# Designing a minibinder for a Chromobacterium thioesterase domain-containing protein

Target sequence: MTETESALQLAEHSALAMLSQDRASASLGMELLEVAPGRARLRMRVRDDMLNGFQLCHGGLLCALADTAFAVACNSWGPRALGAAISMEYLLPARSGDCLLAEAECLHQGGQQGLYDVRVSNQRGEVLALLRGRSHRPAS

Starting binder, 89 residues: SRPAEEFLLEPLLELVRELVPDPELREEMRAFLRRVAEAENPTRAALRGHQGHMSRLHEQGKPDQAQEISDAIRAAVDRRLAAEAARRQ

Computed backbone of the complex, before any changes:
């Protein structure tokens, strides 16, 4: 087994371990499409019970999707990592029935700190939101 | 000797039969579990369907049953991976 195959298996194992205990993402209908070292792609359909008072997908739920993609990506290396900070920019609204795609990628992973970007887009490829997350690996 | 890969398929199929009252969802989940049991990469196979099925149980008001099935799926995947690792010794 190559080093590349072993790293992918570790990322997949970590994602299954994490998501199998994630009742929040399950209740919101999030689905993992892909995981690899430092990367994750998740999908979520916007339901009517996710809409805010303006009939748009609640910004907090867009953030929950992006944060979950960030969490999967930063935990894909083996060591346990926690979210230390996030910032999110909302660019276009998400609407009922939209199929949202969150794509997380590692920009930098040091020994203790990591930096990740997440792009949230709809089924038309429009970018709806961008998240930047900083991760922290606790001391063992 | 026992087959090196043991996924616990029959206990999982029975658990789904017991915990998932919706017959359509039950049949879909049983088909999914058979695919995971037969997959060359059971972790990837589980990842591609796990959250979707758990989400549907949540929508049907069965979050505790979803978690019980989720725990059992993870245990089965881990058991098969451990058996495969033992063969490499």

The site runs along a helical stretch of the target from Glu12 to Ser27 and onto the strand holding Glu31 and Leu32. The binder meets it with helices 4 and 5. Every structure and outcome here is computed, not measured. Each round mutates the binder that is best so far, called the incumbent.

## Round 1: R74L

Binder Arg74, on helix 5, rests against target Ala17. Would R74L change how strongly the binder holds on?

Yes, predicted binding is stronger. Leu74 touches both Leu16 and Ala17 of the target, a nonpolar patch that probably suits leucine better than a charged side chain. Binder Gln51 also gains hydrogen bonds to the target backbone at Met30 and Leu32. This becomes the incumbent.

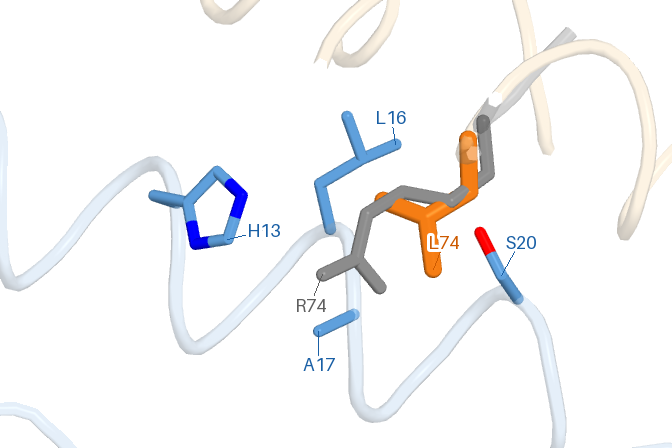
R74L beside target Leu16 and Ala17, with the old side chain gray, the new one orange and target residues blue. Each close-up shows one of several predicted models, with close polar atoms joined by dashes; a bond that most other predictions lack is treated as absent in the text.

## Round 2: A46Q/H58T/V77L

Binder Ala46 and Val77 touch target Leu16, while His58 lies against target Arg23, Ala26 and Ser27. Gain, loss or wash?

A large predicted loss. Gln46 still reaches Leu16, but Leu77 only grazes it and Thr58 has no lasting contact. Either weakened contact could contribute.

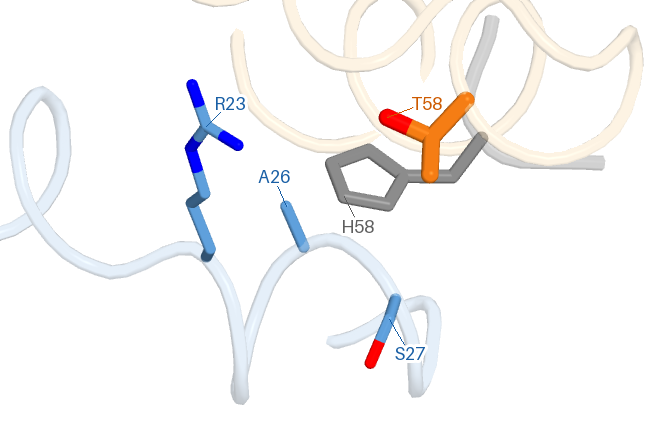
H58T with target Arg23, Ala26 and Ser27.

## Round 3: Q51K

Binder Gln51, on helix 4, hydrogen-bonds to target Ser25 and the backbone of Met30 and Leu32. What is the verdict on Q51K?

Unfavourable, with weaker predicted binding. Lys51 keeps the Ser25 bond but trades the others for one to the backbone of target Asp22. An amide both donates and accepts hydrogen bonds, whereas lysine only donates, which may explain the difference.

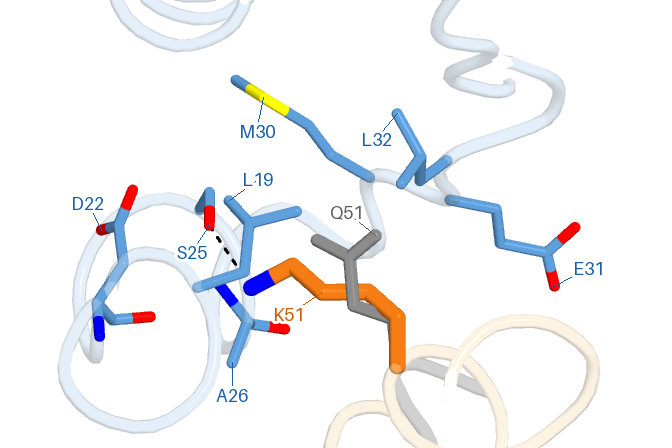
Q51K amid target Asp22, Ser25, Met30 and Leu32.

## Round 4: L8G/R30L/D71N

Binder Leu8 (in a loop) and Arg30 (helix 3) make no lasting target contact, and Asp71 hydrogen-bonds to target Gln21. Would you expect these mutations to destabilise the complex?

No, it is predicted to be more stable. Asn71 keeps the Gln21 bond, Gly8 and Leu30 stay off the target, and binder Gln51 loses its bond to Ser25. The contacts do not explain the gain, but all three mutations carry forward.

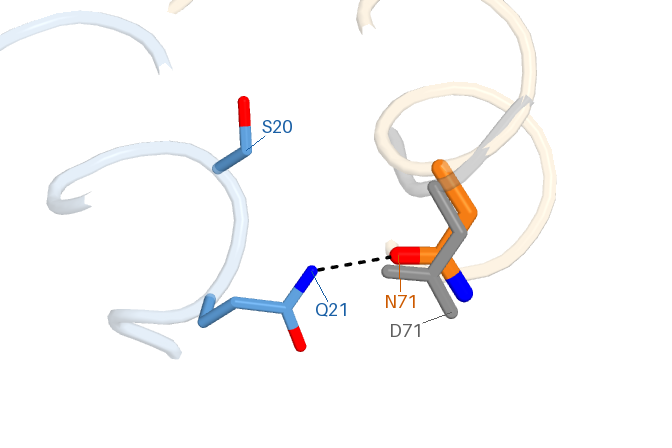
D71N near target Ser20 and Gln21.

## Round 5: R44Q/Q51R/E59D/D78A

Binder Arg44 forms a salt bridge with target Glu12, Gln51 bonds to the target backbone, Glu59 brushes target Arg47, and Asp78 hydrogen-bonds to target His13. Is the binder improved?

It appears not, as predicted binding falls sharply. Gln44 and Ala78 hardly reach their partners, and Asp59 loses contact. Arg51 finds new hydrogen bonds but drops the one to target Leu32. The lost polar pairings plausibly outweigh the new ones.

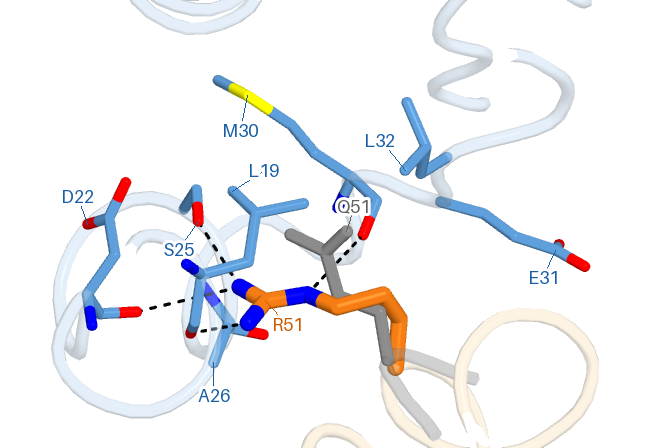
Q51R among target Leu19, Asp22, Ser25, Met30 and Leu32.

## Round 6: N41I/S55N/P63L/D78Y

Binder Asn41 skims target Gln9 and Glu12, and Pro63 skims Arg23. Binder Ser55 hydrogen-bonds to the backbone of target Ala26, and Asp78 to His13. Do these mutations help or harm?

They harm predicted binding badly. The variant cannot be placed on the target with confidence, so there are no contacts to explain why.

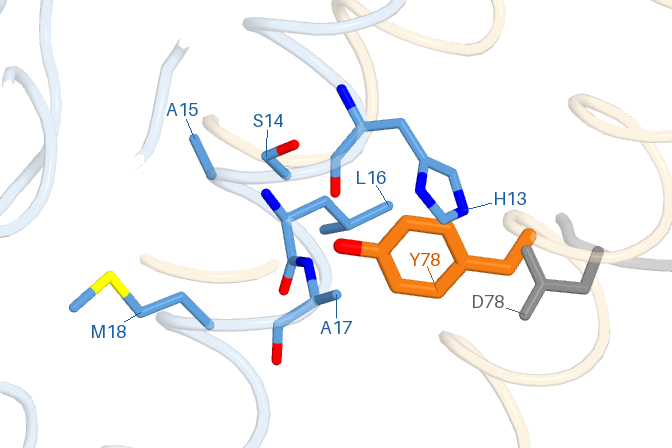
D78Y near target His13, with the variant laid onto the earlier design's pose.

## Round 7: R44H/A46S/V77I/D78E

Binder Arg44 and Asp78 pair with target Glu12 and His13 respectively, while Ala46 and Val77 touch target Leu16. Would this variant bind any differently from the incumbent?

Yes, more weakly, by prediction. His44 turns the salt bridge into a hydrogen bond, while Ile77 and Glu78 keep their partners. Ser46 scarcely meets Leu16, and binder Thr43 and Leu47 lose it, so poorer coverage of that leucine may matter.

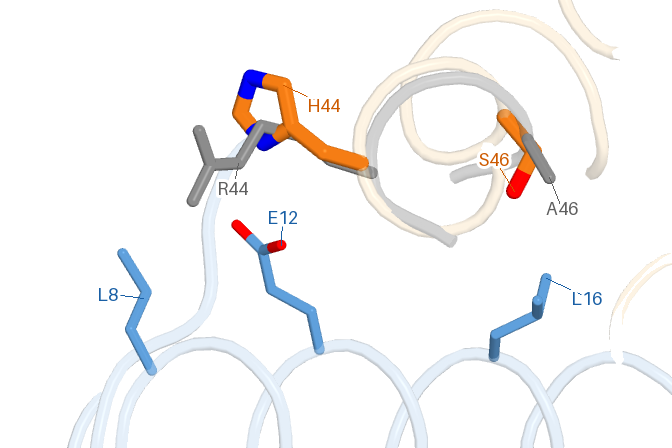
R44H and A46S beside target Glu12 and Leu16.

## Round 8: R48K/H50L/H53F/A76G

Binder His50 sits against target Leu16 and Ser20, while Arg48, His53 and Ala76 have no lasting target contact. Is this a gain, a loss or neither?

A predicted gain, and the new incumbent. Leu50 touches only Ser20, and the other three remain off the target. Leucine and phenylalanine might improve packing within the binder, but no single mutation can take the credit.

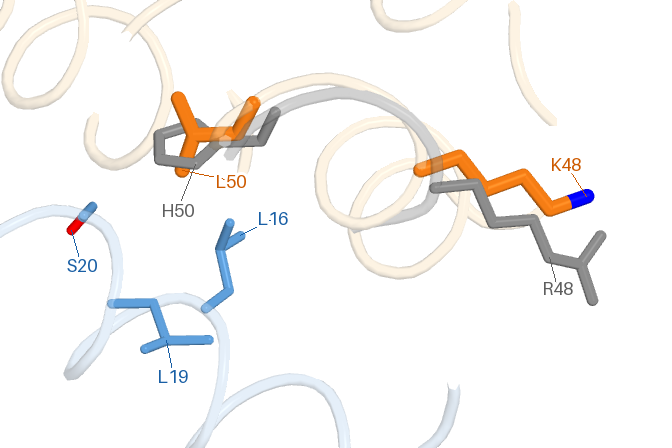
H50L and R48K, with target Leu16, Leu19 and Ser20.

## Round 9: H58I/S70Y/N71S/D78L

Binder His58 touches target Ala26 and Ser27, and Ser70 touches Ser20. Binder Asn71 and Asp78 hydrogen-bond to target Gln21 and His13. How does this set fare?

Poorly, with much weaker predicted binding. Ile58 shifts to target Arg23, and Tyr70 stays on Ser20. Ser71 hardly reaches Gln21, and Leu78 merely leans on His13. Losing those hydrogen bonds from helix 5 is a plausible cost.

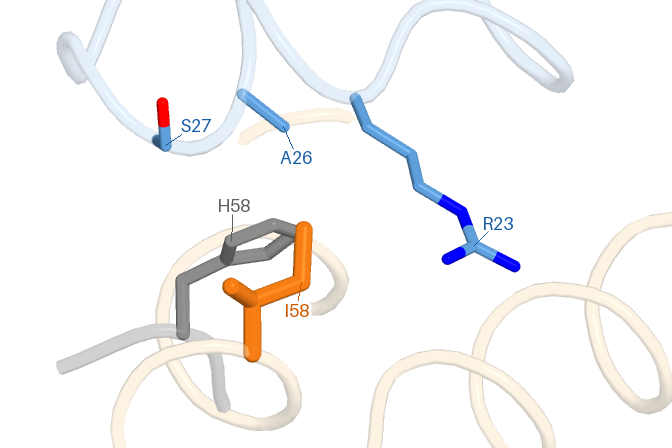
H58I facing target Arg23, Ala26 and Ser27.

## Round 10: V77L

Binder Val77 nestles against target Leu16. Would V77L alone destabilise the complex?

Yes, the predicted loss is large. Leu77 still touches Leu16, so contacts alone do not explain it. The space may be too tight for a longer side chain, and this mutation could also account for much of round 2.

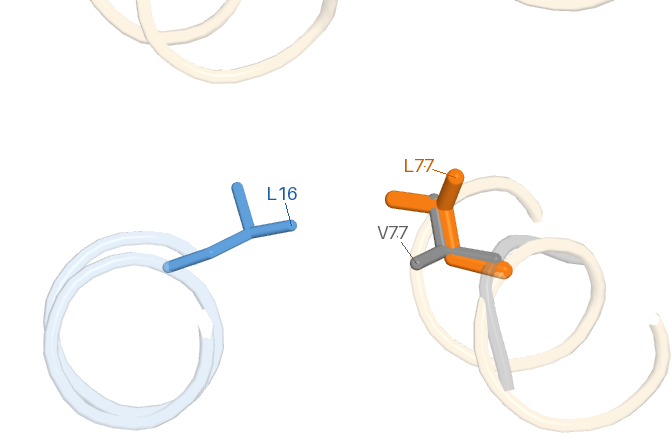
V77L against target Leu16.

## Round 11: L50E/G52D/D64Y

Binder Leu50 touches target Ser20, Gly52 grazes target Glu31, and Asp64 forms a salt bridge with target Arg23. Does this trio improve the binder?

Apparently not, since predicted binding is far worse. Glu50 gains a hydrogen bond to Ser20, but Asp52 puts negative charge beside Glu31, and Tyr64 gives up Arg23. Both the repulsion and the missing bridge probably hurt.

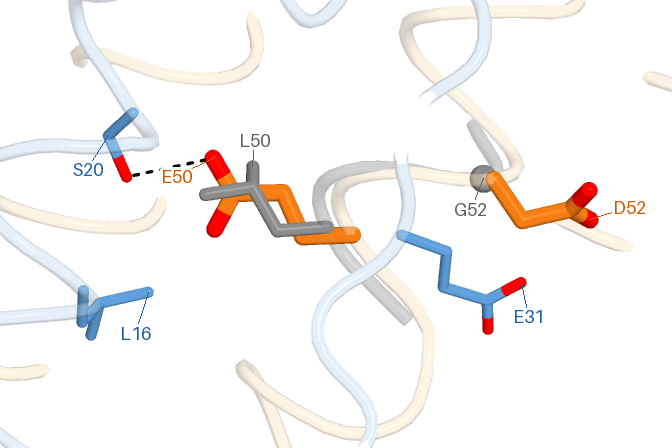
L50E and G52D near target Ser20 and Glu31.

## Round 12: R44Y/A46N/H58F/L74I

Binder Arg44 pairs with target Glu12, Ala46 and Leu74 cover target Leu16, and His58 meets target Ala26 and Ser27. Plainly put, is this a help or a harm?

A severe harm in the prediction, which yields no reliable bound arrangement. Tyrosine cannot replace arginine's charge, but the cause remains unresolved.

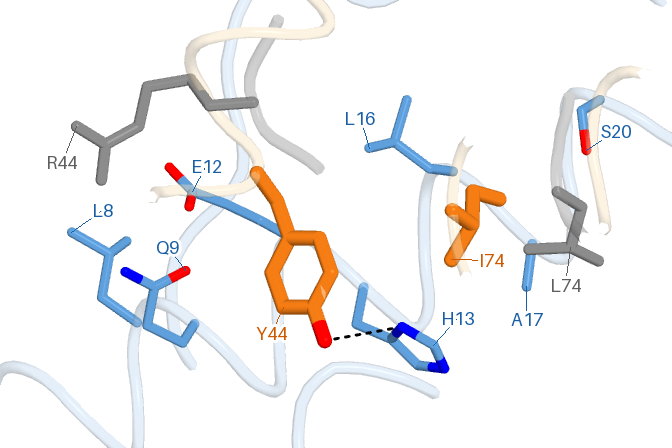
L74I and R44Y with target Glu12, Leu16 and Ala17.

## Round 13: R44F/L47A/Q51R

Binder Leu47 spans target Glu12, Ala15, Leu16 and Leu32, between Arg44's salt bridge and Gln51's backbone bonds. Would changing all three alter binding?

Yes, it is predicted to be far weaker. Phe44 touches Glu12 without a bridge, Ala47 reaches only Leu16, and Arg51 again bonds elsewhere while missing Leu32. The damage may well be shared.

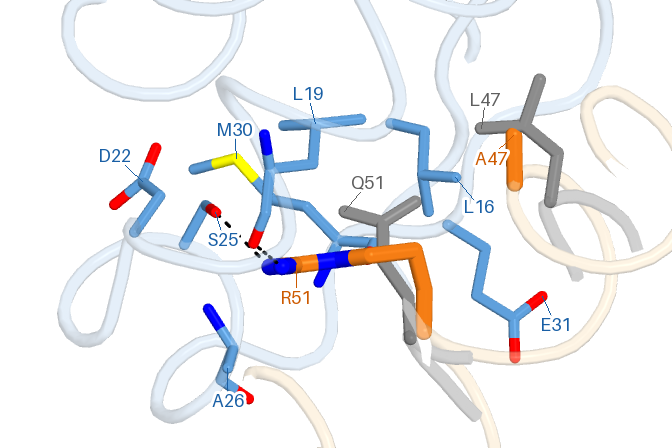
Q51R and L47A with target Leu16, Leu19, Ser25 and Met30.

## Round 14: S55L/H58Q/Q67T

Binder Ser55 and Gln67 hydrogen-bond to the target backbone at Ala26 and Ser20 respectively, and His58 touches target Ala26 and Ser27. Does predicted binding rise, fall or hold?

It holds about level, and the incumbent stays. Leu55 takes over the contact with Ala26 and Ser27, while Gln58 and Thr67 hydrogen-bond to target Arg23. The new contacts seem to offset those lost.

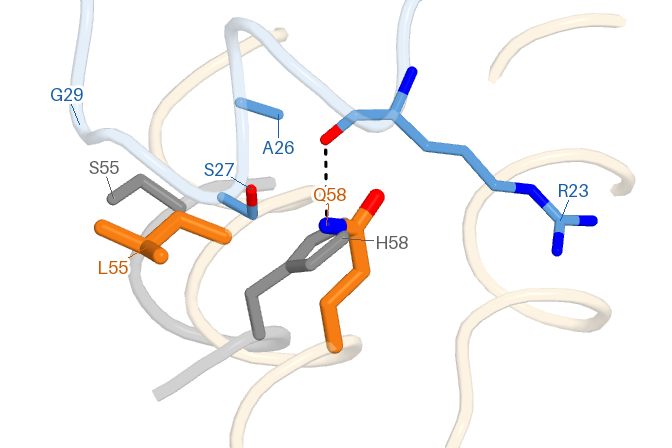
H58Q and S55L beside target Arg23, Ala26 and Ser27.

## Round 15: L47T

Binder Leu47 reaches from the target's Glu12, Ala15 and Leu16 across to Leu32. What is the verdict on threonine here?

Unfavourable, as predicted binding weakens. Thr47 retains only Leu32, and is probably too short and polar to fill this largely hydrophobic space.

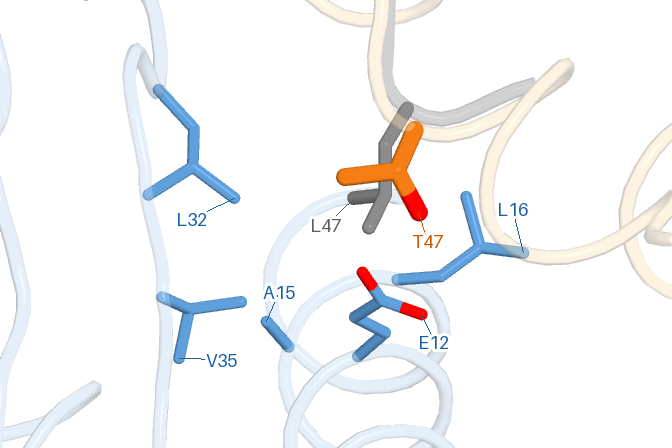
L47T among target Glu12, Ala15, Leu16 and Leu32.

## Round 16: T43V/L47E/L50F/L81I

Binder Thr43 touches target Glu12, His13 and Leu16, and Leu47 fills the neighbouring space. Binder Leu50 meets target Ser20, and Leu81 skims His13. Should we expect a less stable complex?

Yes, much less stable in the prediction. Val43 keeps its contacts, Phe50 adds Leu16, and Ile81 settles on His13. Glu47, however, brings negative charge close to Glu12 and against Leu16 and Leu32, making it the likeliest cause.

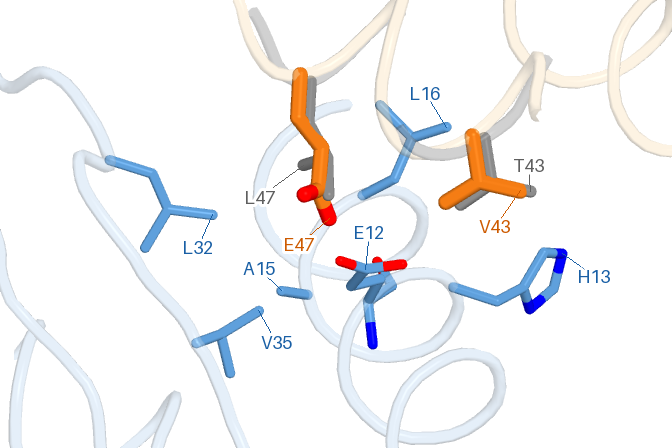
L47E and T43V with target Glu12, His13, Leu16 and Leu32.

## The resulting design

The best design comes from round 8 and carries L8G/R30L/R48K/H50L/H53F/D71N/R74L/A76G. It is predicted to bind far better than the starting binder, with a confidently modelled interface.

Final sequence: SRPAEEFGLEPLLELVRELVPDPELREEMLAFLRRVAEAENPTRAALKGLQGFMSRLHEQGKPDQAQEISNAILAGVDRRLAAEAARRQ

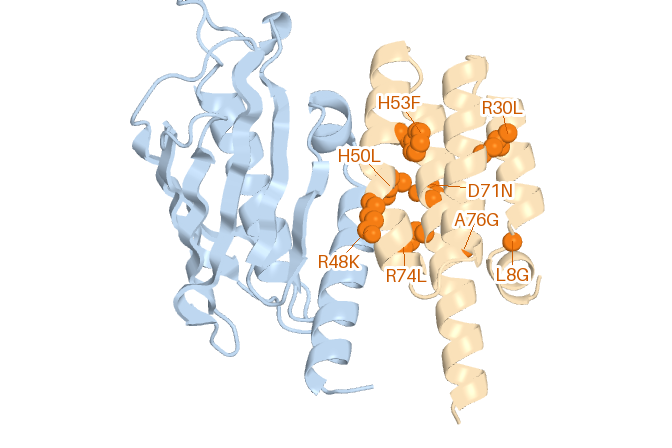
The final complex, with the target pale blue, the binder pale orange and side chains that differ from the start as orange spheres.

## What this target wants

The predictions favor close nonpolar packing around target Leu16, supported by binder Thr43 and Ala46. Single mutations give the firmest guidance: leucine over arginine at binder position 74, leucine over threonine at 47, and valine over leucine at 77. At 51 they favor glutamine over lysine, probably for its bonds to the backbone of target Met30 and Leu32.

Combined mutations suggest keeping the polar rim, where binder Arg44, Asp64, Asn71 and Asp78 pair with target Glu12, Arg23, Gln21 and His13 respectively. Binder positions 55, 58 and 67 tolerate a joint change that keeps target Ala26 and Ser27 covered. The predictions discourage acidic side chains near target Glu12 or Glu31, and trading away salt bridges for extra bulk.